# Shaping a minibinder for AF_0758

How can a small protein cover greasy side chains while also satisfying the charges and backbone groups around them? This site on AF_0758, an uncharacterized protein from Archaeoglobus fulgidus, poses that problem across strands, loops and a helix.

Target sequence: NTMTEDMKRSVMSQSLEQSFKKIQYIIHSVSFGEVPSQAVEIELQGGTLTLDKSDPEFIVAFVNYTETNPSNLPCGRVPNSVPLCINLSTGRLYTACTHTGYNFSACTLNHTIGKIVYRYKDWFLTLEAGSVFSKYSNQDYSKLLYEPRILYNATLSTPGKRFLVMTIPLLDGELSIGGSGRFRFVLNEGNSNVSLISVSNLGQDFNDAYVILRGTENKDAWCRFFERSGDVFNTTLDDTKTSYRRCSNSENAMASIKLSNVHEIIVIFRQVLFST

Starting minibinder, 92 residues: SDRYEIRVRTNDPWLAHIIALEIQWLAFQMGYEVTIVMEGDEVRIRFRGDPDELEEFLDAIRYIAQRFAHRLAWYLGKPTPEITVTVHTEDS

A model of the two together, with the target as the first chain:
Amino acid sequence: NTMTEDMKRSVMSQSLEQSFKKIQYIIHSVSFGEVPSQAVEIELQGGTLTLDKSDPEFIVAFVNYTETNPSNLPCGRVPNSVPLCINLSTGRLYTACTHTGYNFSACTLNHTIGKIVYRYKDWFLTLEAGSVFSKYSNQDYSKLLYEPRILYNATLSTPGKRFLVMTIPLLDGELSIGGSGRFRFVLNEGNSNVSLISVSNLGQDFNDAYVILRGTENKDAWCRFFERSGDVFNTTLDDTKTSYRRCSNSENAMASIKLSNVHEIIVIFRQVLFST
Amino acid sequence: SDRYEIRVRTNDPWLAHIIALEIQWLAFQMGYEVTIVMEGDEVRIRFRGDPDELEEFLDAIRYIAQRFAHRLAWYLGKPTPEITVTVHTEDS
């Protein structure tokens, strides 16, 4: 035979990775109304594909480091946000705030966004927050295969203005399939529209904004994506301490990014439903 | 290959940001490298390609922009804004 065990695994992984790239595309098409529904066929090759609605959690927080009472923040400027205290070390939210450690008043919005996970033996493919990751259980890190939908070339004709736009699918419904052969499932536009934080002129009421992903097994890959030099984030994230060190936090699987000197943040949440 | 600047006027700065994100994604899917610059309610996309590639990209941009404008205007309870797409050749 001309094919080795390594070649067979490589062909299998490439096939599943291409299937996840297709799923990523279809999730976007359905979430933004290009089509209301689209079927997907996939060869699972002995693995399982499941929807986990319990993780991760996506948090956007607009922080004021000096305000001790979150209720005093002008959260009306941050649509759909709630005045809470956030622990920036853990991403946990509280109704009362102290200035001990990393606890600060913020206008916050959080959603449990879900993920789909393909598992074959010790290999995992995960789609979460619109991104696809590959990880082996015997490794402490994962690889980002297909990037999230983030507008990153933020140079404006007016120097000094920076923005971040993200599209985050909220994965819901039911998906639990596995085995050999070809399987079919359907992605549907969600029953309710969930959108949107858009905030301008952050520095007038807030010191920094944070984007936090809690409960991810891919925190190291998220952090590398956020810290990557070049065109993706260099105008949005330069010169501040990056979330890289926060991503090495041990308490909860968390990746976070501090956004200083950003003039506009738009994060769009759209529900997508899986069915079989 | 020639250098072009595609300009998408949205008449709504918020919508311009969303359409810019969609155009970036579209360019990625089509295999095109683009640079996106935002000016108020206008998205400017710098693109290098031949005329056939430009025409294909423009058709896709018009389709995506119009559909997203309609869908998001409906969601937000606003009138659907007019989307204008123009092309400018950069001097080389």

All structures and binding effects here are computed, and none has been measured. Each round mutates the template, the best design so far, and is compared with it. Mutated residues always belong to the binder.

## Round 1: H17→Q + W25→N + M38→I

In the binder's first helix, H17 touches target F163, V165 and I266, and W25 meets target Q24 and R149. M38, on the second strand, rests against target L156 and F163. What happens with glutamine, asparagine and isoleucine, respectively?

Result: Predicted affinity decreases, and the template stays. The variant cannot be placed reliably. Losing two aromatic rings may cost contact surface, but no single mutation can be blamed.

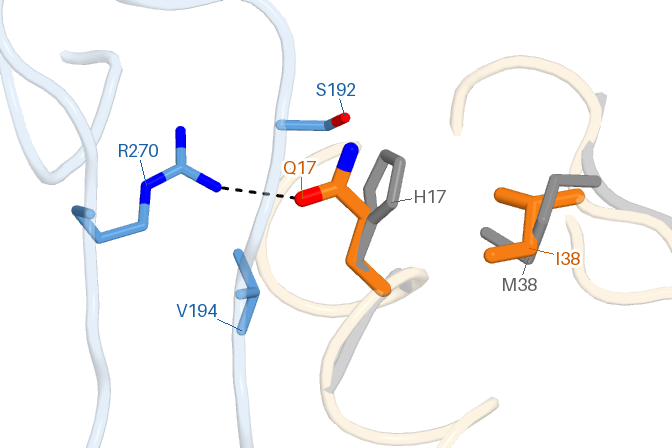
H17→Q and M38→I near target S192, V194 and R270, with the old binder overlaid on the new pose (old side chains gray, new orange, target blue). Each close-up shows one of several predicted models, with close polar atoms joined by dashes; the text goes by what most predictions agree on, which may be fewer bonds.

## Round 2: H17→Q + L21→H + M38→F

Binder L21, a helical turn from H17, lies against target R149, I150, L151 and V165. What if it becomes histidine, alongside glutamine at 17 and phenylalanine at 38?

Result: This variant scores below the template and is dropped. Its binding mode is uncertain, though polar histidine may suit leucine's largely nonpolar surroundings poorly.

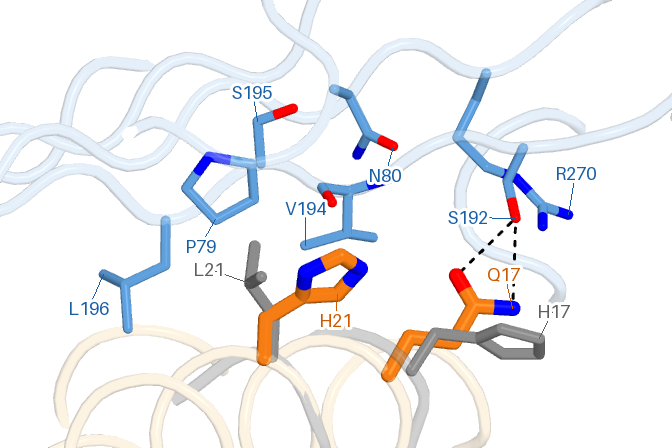
L21→H and H17→Q near target S192, V194 and L196, with the old binder overlaid on the new pose.

## Round 3: W25→F + Q29→T + F68→M

Binder W25 touches target Q24 and R149, binder Q29 meets target Y25, and F68, in the binder's second helix, contacts target F32. How do three smaller side chains fare?

Result: Predicted affinity is about unchanged, so the template remains. Without a dependable structure, the apparent tolerance goes unexplained.

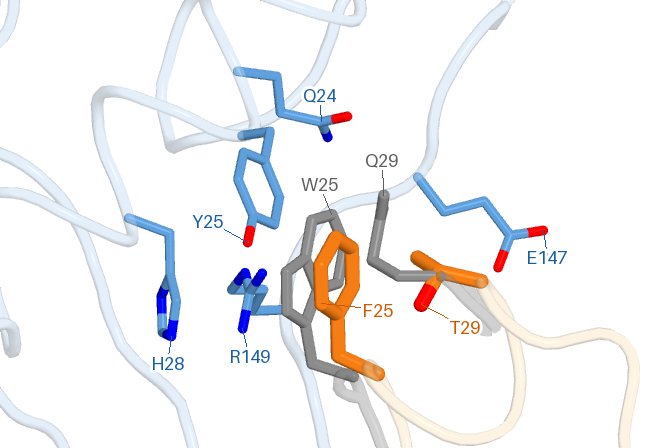
W25→F and Q29→T with target Q24, Y25, H28, E147 and R149.

## Round 4: H17→R + I18→L + W25→Y

Binder H17 and I18 share target I266, with I18 also reaching I268, while binder W25 lies on target Q24 and R149. What do arginine, leucine and tyrosine do here?

Result: The set is predicted to boost binding and enters the template. R17 forms a salt bridge with target E264, and L18 touches target I268. Binder Y25 hydrogen-bonds to target Q24 and retains the R149 contact. Binder I36 and M38 also gain backbone hydrogen bonds to target T155. The added polar pairing probably helps, though the credit cannot be divided.

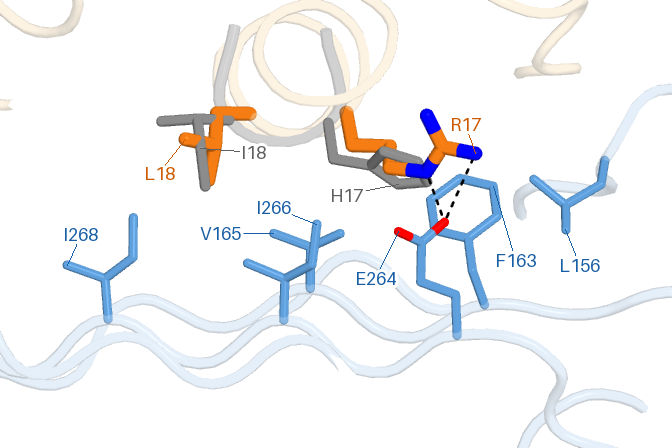
H17→R and I18→L with target V165, E264, I266 and I268.

## Round 5: M38→E

M38 pairs its backbone with target T155 and S157 while its side chain covers target L156 and F163. What does glutamate do there?

Result: Predicted affinity decreases sharply, and methionine stays. No reliable pose emerges, but burying a charge against leucine and phenylalanine is a likely penalty.

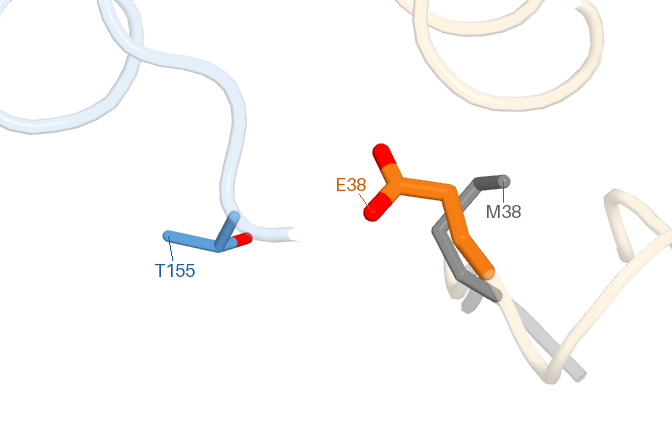
M38→E near target T155, with the old binder overlaid on the new pose.

## Round 6: F68→I

The ring of binder F68 leans on target F32. How does isoleucine compare?

Result: The variant is expected to be a much weaker binder and is set aside, its placement unresolved. Since methionine is tolerated within round 3's combination, the trouble may be isoleucine's short, branched shape more than the missing ring.

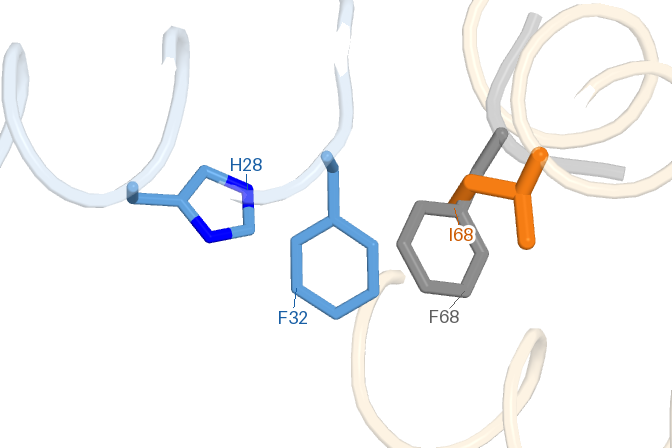
F68→I with target H28 and F32.

## Round 7: M38→I

Binder M38 still lies against target L156 and F163. What does isoleucine do on its own?

Result: The predicted effect is positive, and I38 joins the template. It keeps both contacts and the backbone pairing, while binder W14, E22 and F68 gain packing against target E264, H28 and G33, respectively. Isoleucine favors strands and may steady this one. Round 1 includes the same mutation, showing how companions can mask a benefit.

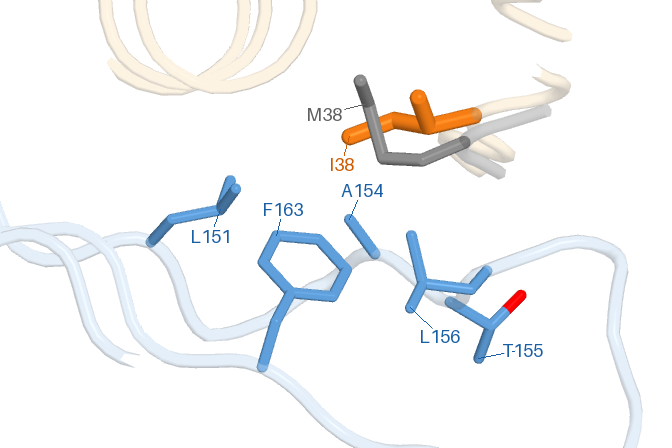
M38→I with target T155, L156 and F163.

## Round 8: F28→I + V37→N

F28, in the binder's first helix, touches target E147, and V37, on its second strand, touches target S157. What follows from isoleucine and asparagine?

Result: The pair scores about level with the template and is not kept. N37 hydrogen-bonds to target T155, but I28 only grazes target E147 and Y152, and I38 loses target L156. Gains and losses may cancel.

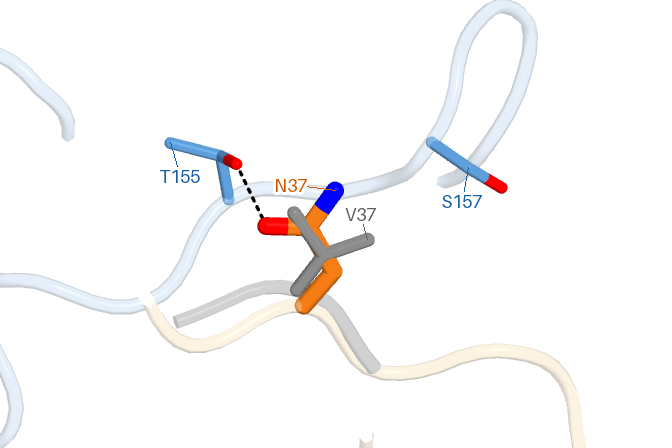
V37→N with target T155 and S157.

## Round 9: I38→T + R67→T

Binder I38 covers target L156 and F163, whereas R67, in the second helix, only brushes the target around E34. What if both become threonine?

Result: The pair is predicted to diminish binding greatly and is discarded. The complex cannot be modelled with confidence. Threonine keeps isoleucine's branching but is smaller and polar, a plausible cost at 38, although R67→T may contribute.

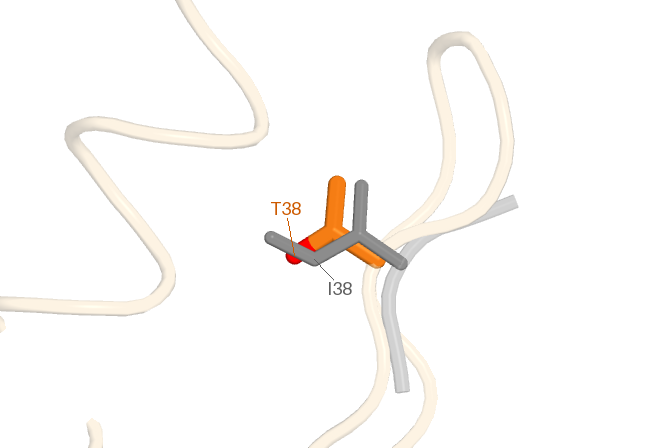
I38→T, with the old binder overlaid on the new pose and no target residue near enough to draw.

## Round 10: Q24→E

Binder Q24, in the first helix, hydrogen-bonds to the target backbone at I150 and N153 and touches L151 and Y152. What happens when its amide becomes a carboxylate?

Result: The predicted effect is strongly negative, so glutamine stays. E24 retains target L151 and a bond to N153 but loses the I150 bond. Charged glutamate cannot donate a side-chain hydrogen bond, which probably leaves a backbone carbonyl unsatisfied.

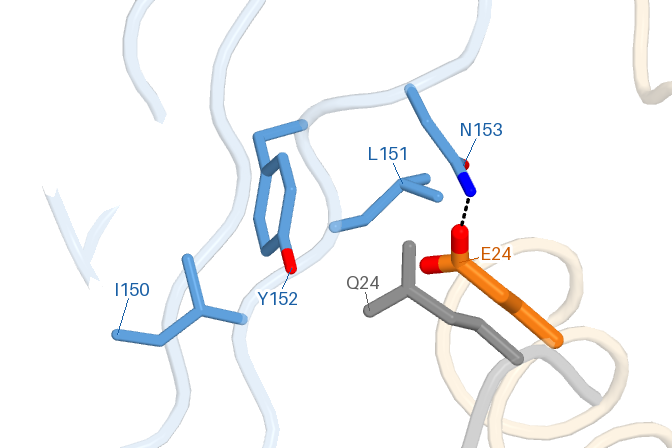
Q24→E with target I150, L151, Y152 and N153.

## Round 11: F28→Y + H70→K

Binder F28 rests on target E147, and H70, in the second helix, touches and hydrogen-bonds to target E34. How do tyrosine and lysine fare?

Result: Predicted affinity increases greatly, and both mutations are carried forward. Y28 keeps the packing and adds hydrogen bonds to the target backbone at L145 and E147. K70 touches target E34 without the former bond. The new hydroxyl is a plausible cause, but neither mutation is tested alone.

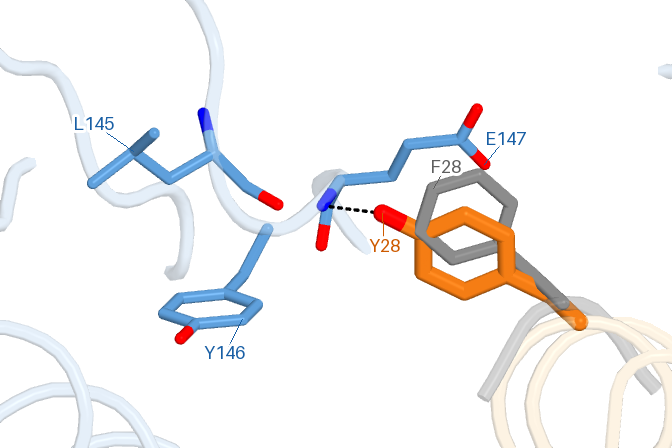
F28→Y with target L145, Y146 and E147.

## Round 12: I36→N

On the binder's second strand, I36 contacts target A154 and pairs with the backbone of T155. What does asparagine change?

Result: The variant scores far below the template, which stands. N36 keeps those contacts and adds a backbone bond to target N153, yet binder Q24 loses its bonds to target I150 and Y152, and L21 loses target M166. Isoleucine's nonpolar bulk may help position the neighboring helix.

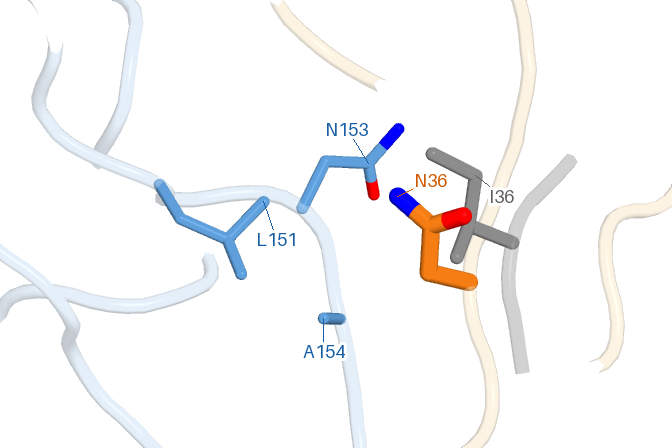
I36→N with target L151, N153 and A154.

## Round 13: W14→R + F68→Y

W14, in the binder's first helix, covers target V199, S200, E264 and I266. Binder F68 meets target H28, S29, F32 and G33. What do arginine and tyrosine bring?

Result: The predicted effect is roughly neutral, and the template is retained. R14 forms a salt bridge with target E264 and hydrogen bonds to S198 and S200, while Y68 bonds to target S29. Binder Q24 loses its bonds to target I150 and Y152, perhaps offsetting these gains.

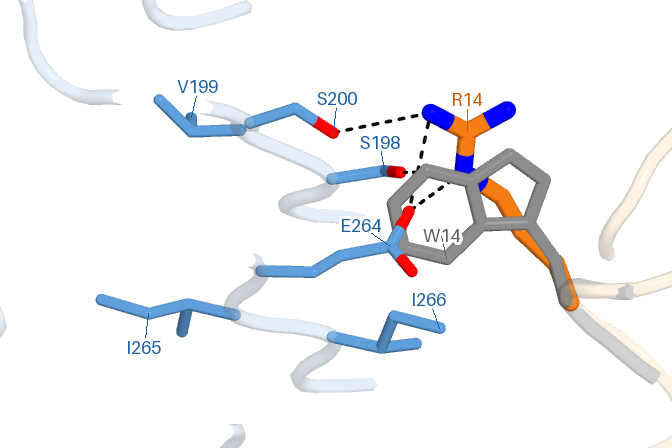
W14→R with target S198, S200, E264 and I266.

## Round 14: V34→N + I38→Y + Y75→Q

Binder loop residue V34 bonds through its backbone to target N153, and I38 covers target L156 and F163. Y75, in the binder's second helix, touches target F32, I268 and R270 and hydrogen-bonds to S31 and R270. What if all three change?

Result: A far weaker binder is expected, and the mutations are dropped. There is no trustworthy pose to inspect. Crowding at 38 and losing the ring at 75 are both possible causes.

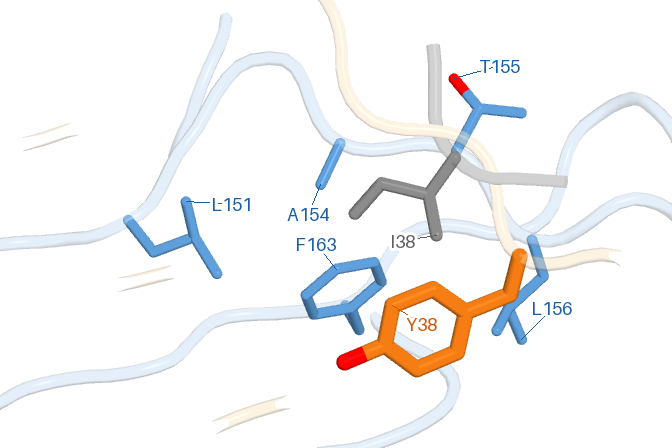
I38→Y with target L151, L156 and F163.

## The resulting design

The best design comes from round 11 and carries H17→R + I18→L + W25→Y + F28→Y + M38→I + H70→K. It scores far above the start, and its interface is predicted with confidence.

Final sequence: SDRYEIRVRTNDPWLARLIALEIQYLAYQMGYEVTIVIEGDEVRIRFRGDPDELEEFLDAIRYIAQRFAKRLAWYLGKPTPEITVTVHTEDS

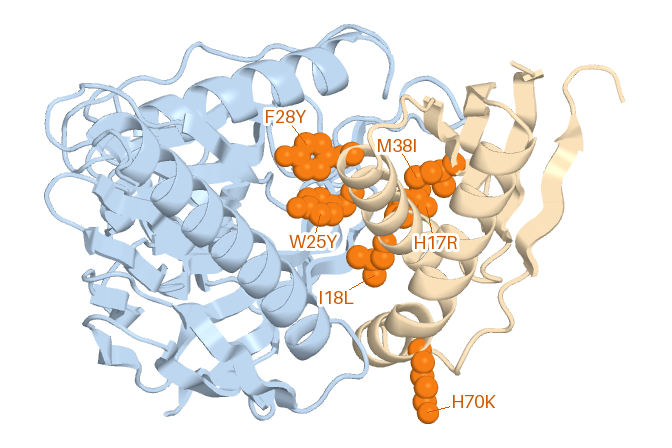
The whole final complex, with the target pale blue, the binder pale orange and side chains that differ from the start as orange spheres.

## What does this target want from a binder?

Along the binder's first helix, the predictions favor nonpolar packing flanked by polar partners. W14, L18 and L21 cover a target surface that includes L151, V165, I266 and I268. Glutamine at 24 and tyrosine at 28 bond to the target backbone, while arginine at 17 and tyrosine at 25 engage target E264 and Q24. Support for the arginine and both tyrosines comes only from combined mutations.

On the second strand, they favor isoleucine at 36 and 38, with the backbone paired to target T155 and S157. On the second helix, rings at 68 and 75 cover target F32, although 68 also tolerates methionine or tyrosine in combinations.

The predictions argue against glutamate at 24 or 38, asparagine at 36 and isoleucine at 68. Extra hydrogen bonds bring no predicted gain in variants that also loosen binder Q24's hold on the target backbone.